User: The target is a GrpB family protein from Priestia.

Target sequence: MLGLERGLVKLEPYNDKWSKLFDEERELLSSRLKELIIAIEHVGSTSIEGLFAKPIIDIAIGVSSLDVIIKLKEKVKALGYVEVPVSIEGKHVFARYNEKKITHFLHVMIYNQSLWIDQISFRDYLRSDPDAKIEY

Starting binder: NLEELLMILHIIQLAMIDLEILMAALERRKERHGDDPEDLKKIKKYYKELKKEYEPYKAAEEDEKKEIKEEEEAEAQ

In silico complex, binder last:
Amino acid sequence: MLGLERGLVKLEPYNDKWSKLFDEERELLSSRLKELIIAIEHVGSTSIEGLFAKPIIDIAIGVSSLDVIIKLKEKVKALGYVEVPVSIEGKHVFARYNEKKITHFLHVMIYNQSLWIDQISFRDYLRSDPDAKIEY
Amino acid sequence: NLEELLMILHIIQLAMIDLEILMAALERRKERHGDDPEDLKKIKKYYKELKKEYEPYKAAEEDEKKEIKEEEEAEAQ
């Protein structure tokens, strides 16, 4: 099951369906955003097989310039995304709500700058480690 | 506004928890292999930055809750 209600924090064992749910959202976002984006990547703990994670899909979206945020915000609104008004340097965060549950986060940042590179590196480094799983 | 503060706090809390999970996985790898990966240093830096954002919002939420309680107690007089 995907999503957390407002105010809830819950960790779940790795769910094989998280990868498929990311792919579904990537297709939807790619279709809606097309030329506005350079790349879409599954990031965060749900992207690493074997880890406990919050059941929310984290998505990194790489753009050429943060000027595209105005257009991007309007295009993802129809999918249920709302920009989160947090002050995080170098990125804009959107949360998708489905029936009062947060199901996805978008992290929009400039492609191939340090923040983007670091997110991908964390994922890839942990994916390369067969012993990364949390023991029960 | 309290409702906005709660939403922001929840989002930051979820982001911090995700980093904590990744840091724990990186720490376990460091212990197993005896290395000190640059990724562990970087993710700890991002966590510290996020925690700095969390703390003022948490304080503002506590102040707002205190004001609401004081108004409710005064109205009950």
């Amino acid at each position: 099951m995907l999503g957390l209600e407002r105010g809830l924090v819950k960790l779940e064992p790795y769910n094989d369906k998280w990868s498929k749910l990311f792919d579904e959202e990537r297709e939807l976002l790619s279709s809606r955003l097309k030329e506005l984006i350079i790349a879409i990547e599954h990031v965060g703990s749900t992207s690493i097989e074997g880890l406990f994670a919050k059941p929310i899909i984290d998505i990194a979206i790489g753009v050429s310039s943060l000027d595209v945020i105005i257009k991007l915000k309007e295009k993802v609104k129809a999918l249920g995304y709302v920009e989160v008004p947090v002050s995080i340097e170098g990125k804009h965060v959107f949360a998708r709500y489905n029936e009062k549950k947060i199901t996805h986060f978008l992290h929009v940042m400039i492609y191939n700058q340090s923040l983007w590179i670091d997110q991908i590196s964390f994922r890839d480094y942990l994916r390369s480690d067969p012993d990364a799983k949390i023991e029960y | 506004n309290l409702e906005e503060l709660l939403m922001i706090l929840h989002i930051i809390q979820l982001a911090m928890i995700d980093l904590e999970i990744l840091m724990a996985a990186l720490e376990r790898r460091k212990e197993r292999h005896g290395d000190d990966p640059e990724d562990l240093k970087k993710i700890k830096k991002y966590y510290k930055e996020l925690k700095k954002e969390y703390e003022p919002y948490k304080a503002a939420e506590e102040d707002e809750k205190k004001e609401i309680k004081e108004e409710e107690e005064a109205e009950a007089q």

All structures and effects here are computed predictions, untested by experiment.

What does the binder substitution pair L22F/P37V do?

Reply: Its predicted effect is negative, so the starting design remains the baseline. F22 keeps leucine's contacts with target G44, S45 and L126 and adds I48, L51 and F122, while binder V37 meets target Y125 as proline does. The broader packing does not explain the decline.

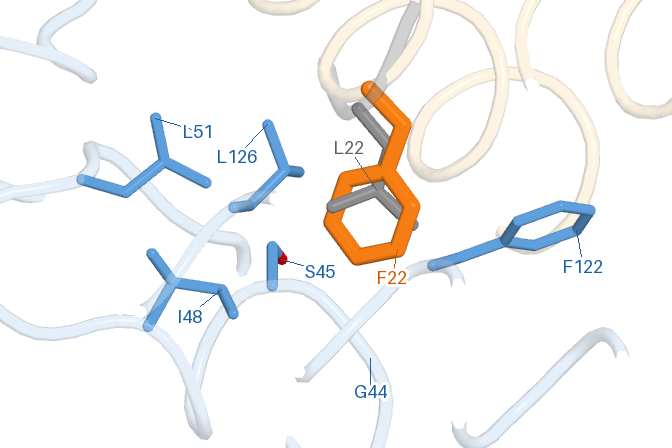
L22F beside target G44, S45, F122 and L126, with the old side chain gray, the new one orange and target residues blue. These views use one predicted model apiece and draw its polar contacts as dashes; the description keeps to bonds found in a majority of the models.

User: What about M7K/I11A/L22W?

Reply: The predicted effect is strongly negative, and the candidate cannot be placed reliably. In the baseline, M7 grazes target P85 and Y97, I11 rests on target V84 and F105, and L22 lies against target G44 and S45. Tryptophan may crowd that last site, but no substitution is isolated.

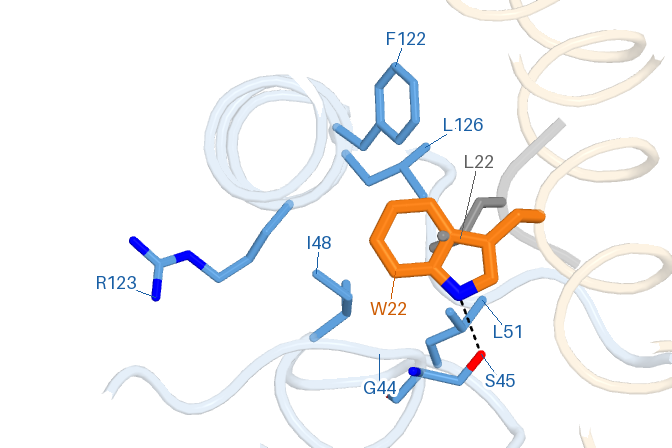
L22W near target G44, S45, F122 and L126.

User: And M7D/A15R/I21E?

Reply: This has a positive predicted effect and becomes the baseline. The pose shifts, and on the binder's first helix D7 forms a salt bridge with target R6 and a hydrogen bond with target Y97. Where alanine has no steady partner, R15 pairs with target D58 and lies against F105 and H107. E21 keeps target L11 but loses S45. The new charge pairs plausibly drive the gain.

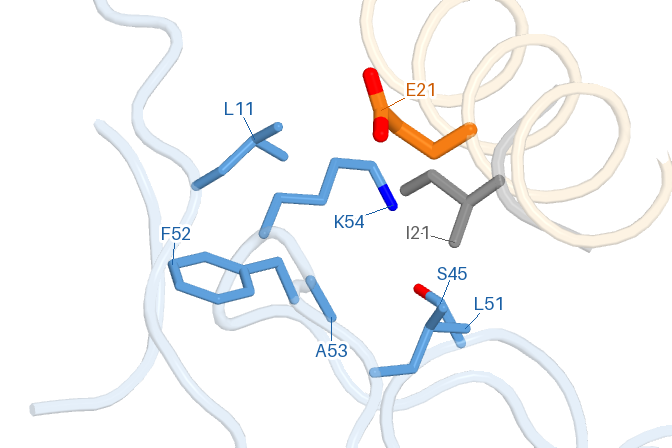
I21E near target L11, S45 and K54.

User: How does E3W/I12W/R15V fare?

Reply: Its predicted effect is strongly negative. The salt bridges from binder E3 to target R6 and from binder R15 to target D58 disappear, and the pose moves. Neither tryptophan finds a steady contact, and valine only brushes target K91.

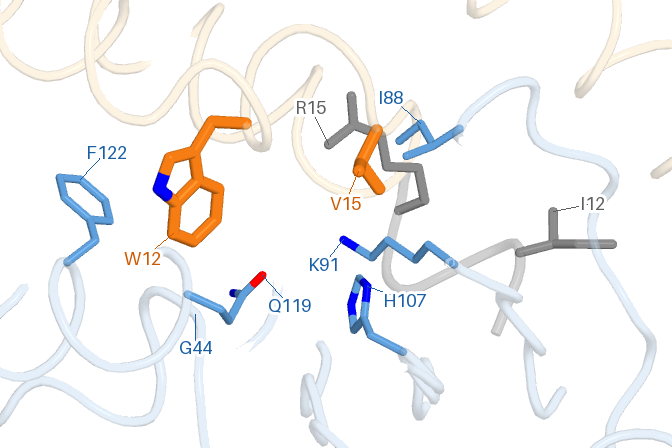
R15V and I12W near target I88, K91 and H107, with the old binder laid onto the new pose.

User: What happens with I11M/R15A/A25V?

Reply: The predicted effect is strongly negative, with no dependable pose. R15A removes the charge that pairs with target D58. The others alter side chains facing the target's V84/F105 patch and L51, respectively, and could also contribute.

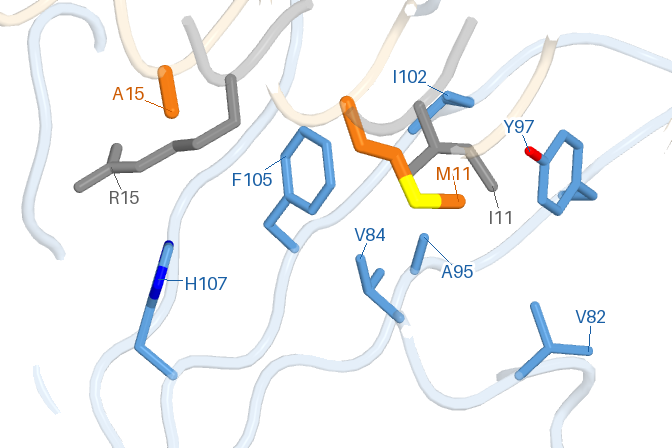
I11M and R15A near target V84, F105 and H107.

User: And D7H/L14M/E21D?

Reply: This candidate's predicted effect is strongly negative, and its placement is uncertain. D7H gives up the acid paired with target R6, L14M reshapes a side chain nestled against target K54 and I56, and E21D shortens one touching target L11. Any could be responsible.

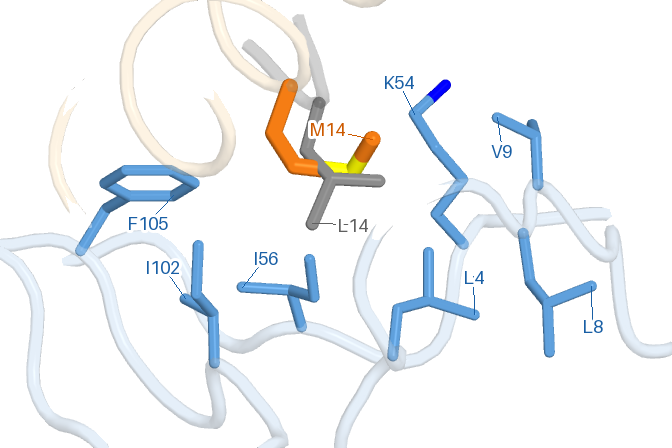
L14M among target L4, K54, I56 and I102.

User: What does I12M/L50P do?

Reply: The predicted effect is neutral, so the baseline stays. M12 settles onto target V84 and P85, which isoleucine only skims, and P50 retains leucine's contact with target F122. Proline tends to disrupt helices and might offset the added packing.

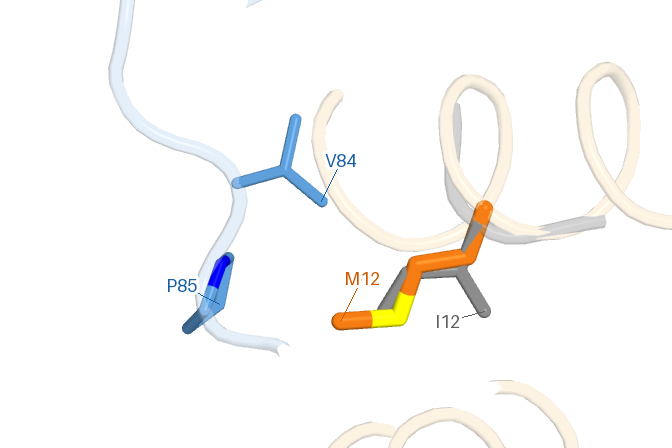
I12M beside target V84 and P85.

User: How about L26I/K42P/E49Y?

Reply: It has essentially no predicted effect and is not kept. Binder positions 26 and 42 lose contact with target Y125. E49Y removes a like-charge encounter with target D118, along with the packing there, so relief and loss may cancel.

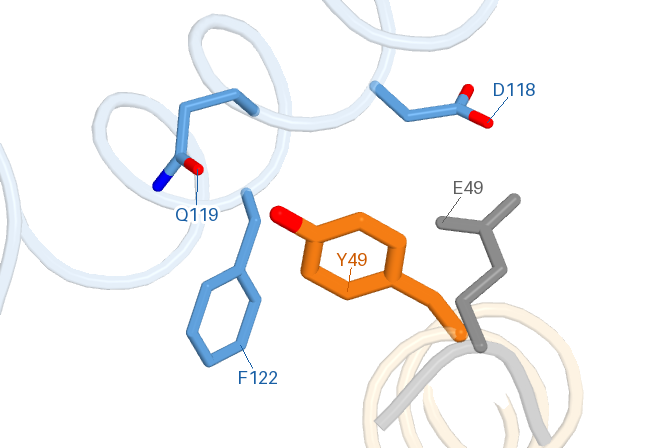
E49Y near target D118, Q119 and F122.

User: And H33Y/D39Q/P56H?

Reply: The predicted effect is neutral, leaving the baseline unchanged. Y33 preserves a hydrogen bond to target D129, and Q39 one to target Y125. H56 stays against target I88 and adds a bond to the S87 backbone, while binder R29 loses bonds to target Y125 and S128.

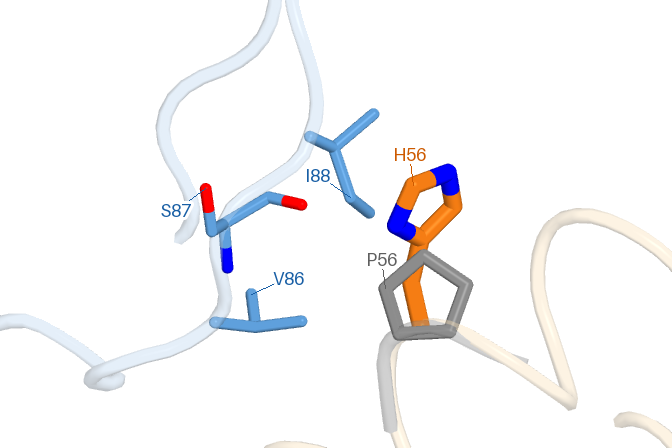
P56H beside target V86, S87 and I88.

User: What comes of R15I/Y46L/L50M?

Reply: A strongly negative predicted effect, without a trustworthy pose. Isoleucine cannot replace R15's salt bridge to target D58. On the binder's second helix, Y46L removes a ring lying against target S121, F122 and Y125, and L50M alters another contact with F122. Losing the charge or the ring could explain it.

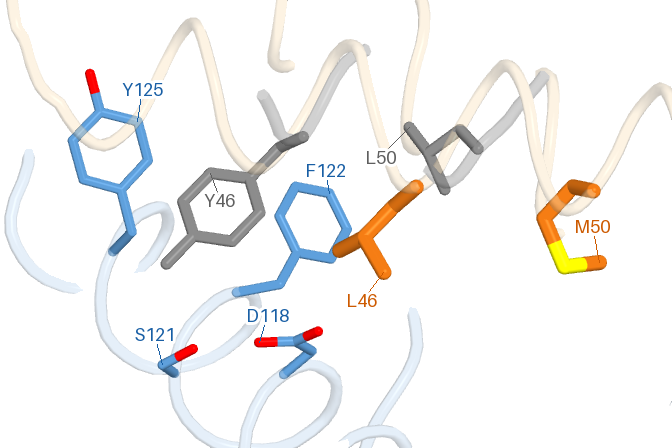
Y46L and L50M near target S121, F122 and Y125, with the candidate laid onto the baseline pose.

User: What about I43V/E53R?

Reply: Here the predicted effect is strongly negative, and no reliable complex emerges. Binder E53 pairs with target K91 in the baseline, so arginine probably turns attraction into repulsion. I43V also trims a side chain touching target Y125.

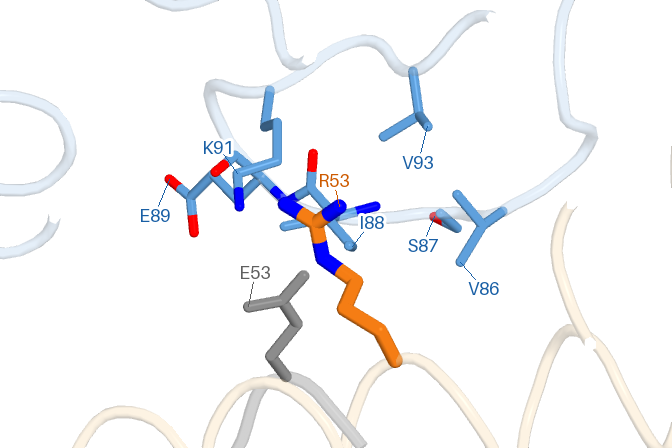
E53R near target I88 and K91, with the candidate laid onto the baseline pose.

User: And D7V/I11M/R15A?

Reply: The predicted effect is strongly negative, leaving the pose unresolved. The binder gives up the charges that pair with target R6 and D58, a likely cause, although methionine at the target's V84/F105 patch may matter too.

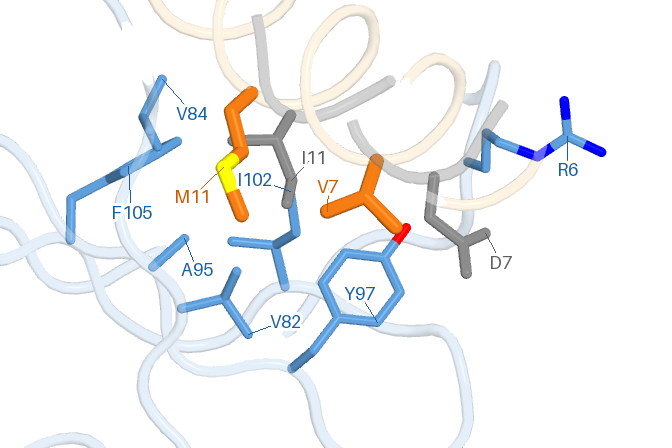
I11M and D7V near target R6, V84, Y97 and F105.

User: How does D18E/D39K do?

Reply: Its predicted effect is positive, making it the baseline. E18 keeps aspartate's salt bridge to target K54 and hydrogen bond to S45, and adds a bond to the S45 backbone, though it remains near the target's acidic D58. K39 loses aspartate's contacts with target Y125. Glutamate's longer reach may be the benefit, but it is not tried alone.

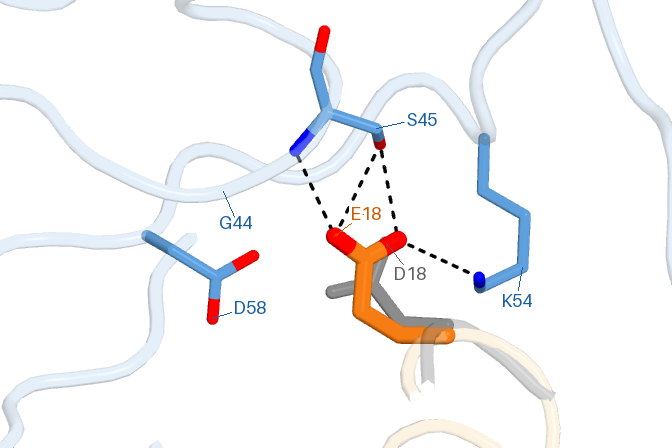
D18E among target G44, S45, K54 and D58.

User: What about R29K/H33E/Y46A?

Reply: The predicted effect is strongly negative. E33 trades a hydrogen bond with target D129 for likely repulsion from D129 and D131. K29 pairs with target D129 instead of D131 and loses L126. A46 still touches target F122 but gives up S121 and Y125. Both charge mismatch and lost packing probably count.

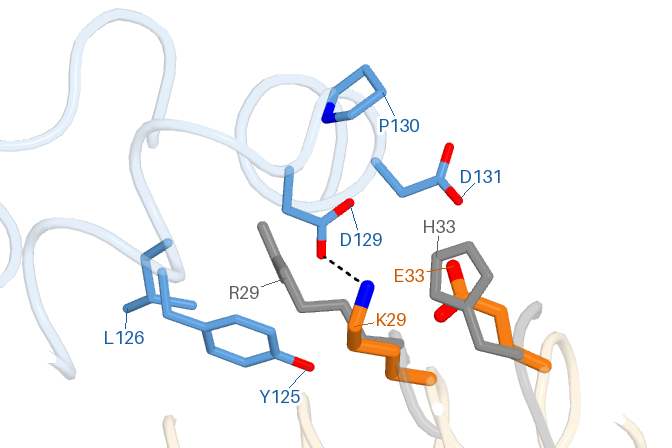
R29K and H33E near target Y125, D129 and D131.

User: And H10F/K39Q/Y46F?

Reply: The predicted effect is positive, and this candidate is carried forward. F10 exchanges histidine's hydrogen bonds to the target backbone for wider packing, adding target L4, V9 and I102 to E5 and R6. Q39 restores a hydrogen bond to target Y125. F46 stays against target S121, F122 and Y125 without tyrosine's hydrogen bonds, suggesting that the ring matters more than the hydroxyl.

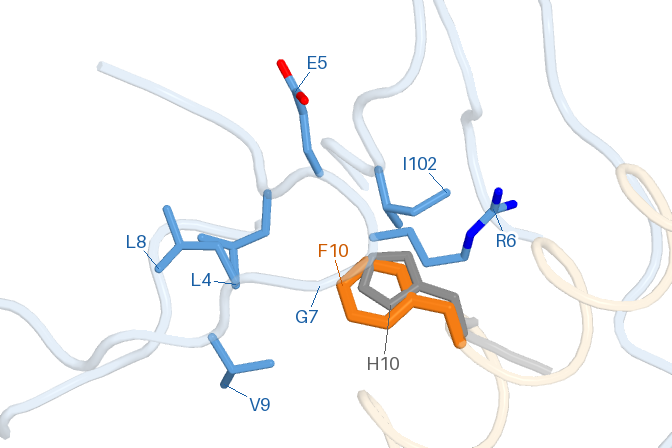
H10F among target L4, E5, R6, V9 and I102.

User: What does R28K/P56I change?

Reply: Its predicted effect is neutral, so the baseline holds. K28 forms a salt bridge with target E135, whereas arginine only brushes target L51 and Y136. I56 touches target I88 as proline does. The contacts do not explain why the added bridge brings no gain.

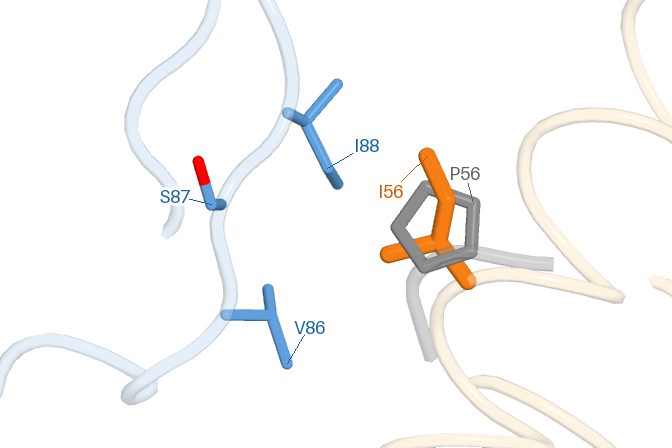
P56I beside target V86, S87 and I88.

User: How about L6Q/I11W/R29V?

Reply: The predicted effect is negligible, and the candidate is set aside. Q6 still meets target R6. W11 stays on the target's F105 patch, exchanging V84 for V82 and Y97, which suggests room for bulk. V29 loses arginine's bonds to the target backbone but remains against Y125 and D129.

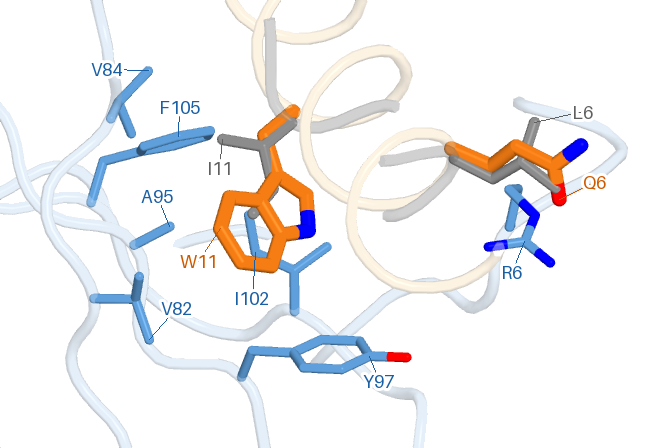
I11W and L6Q near target R6, V82, Y97 and F105.

User: And F10L/I11A?

Reply: The predicted effect is neutral, and the baseline stands. L10 retains target E5, R6 and I102 but loses L4 and V9, while A11 keeps only target F105. Alanine is tolerated in this setting, hinting that I11A alone may not explain the M7K/I11A/L22W result.

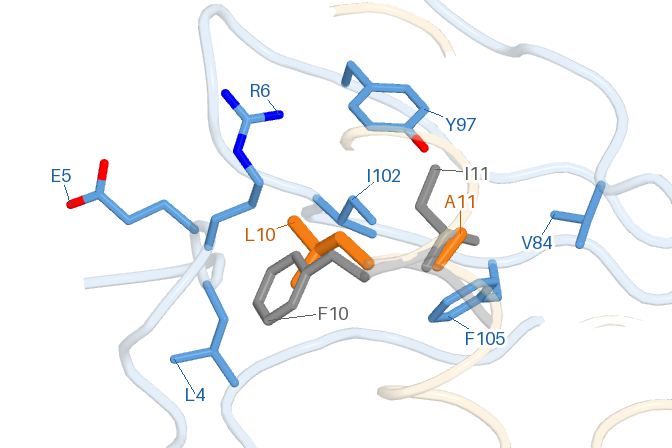
F10L and I11A near target R6, I102 and F105.

User: Which design is best overall, and what does this target want?

Reply: The best carries M7D/H10F/A15R/D18E/I21E/D39Q/Y46F. Its predicted effect relative to the start is strongly positive, and its interface is modelled with confidence.

Final binder: NLEELLDILFIIQLRMIELEELMAALERRKERHGDDPEQLKKIKKFYKELKKEYEPYKAAEEDEKKEIKEEEEAEAQ

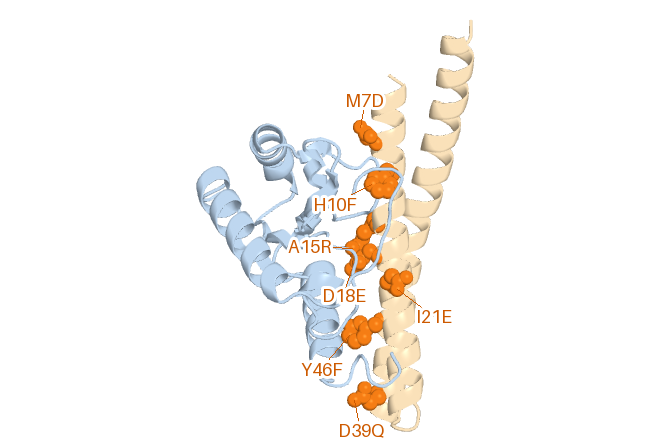
The final complex, with the target pale blue, the binder pale orange and side chains that differ from the start as orange spheres.

Because substitutions come in groups, individual preferences are inferred. On the binder's first helix, the predictions favor matched charges: aspartate at 7 for target R6 and Y97, arginine at 15 for target D58, and glutamate at 18 for target K54 and S45. Hydrophobic residues at binder positions 10, 11, 14 and 22 supply packing, with latitude in size at 10 and 11.

On the second helix, they favor an aromatic ring at 46 against target F122 and Y125, and an acid at 53 facing target K91.

They argue against replacing binder R15 or D7, enlarging L22, shrinking 46, reversing the charge at 53, or placing an acid at 33 beside target D129 and D131. Extra contacts alone do not reliably improve predicted binding.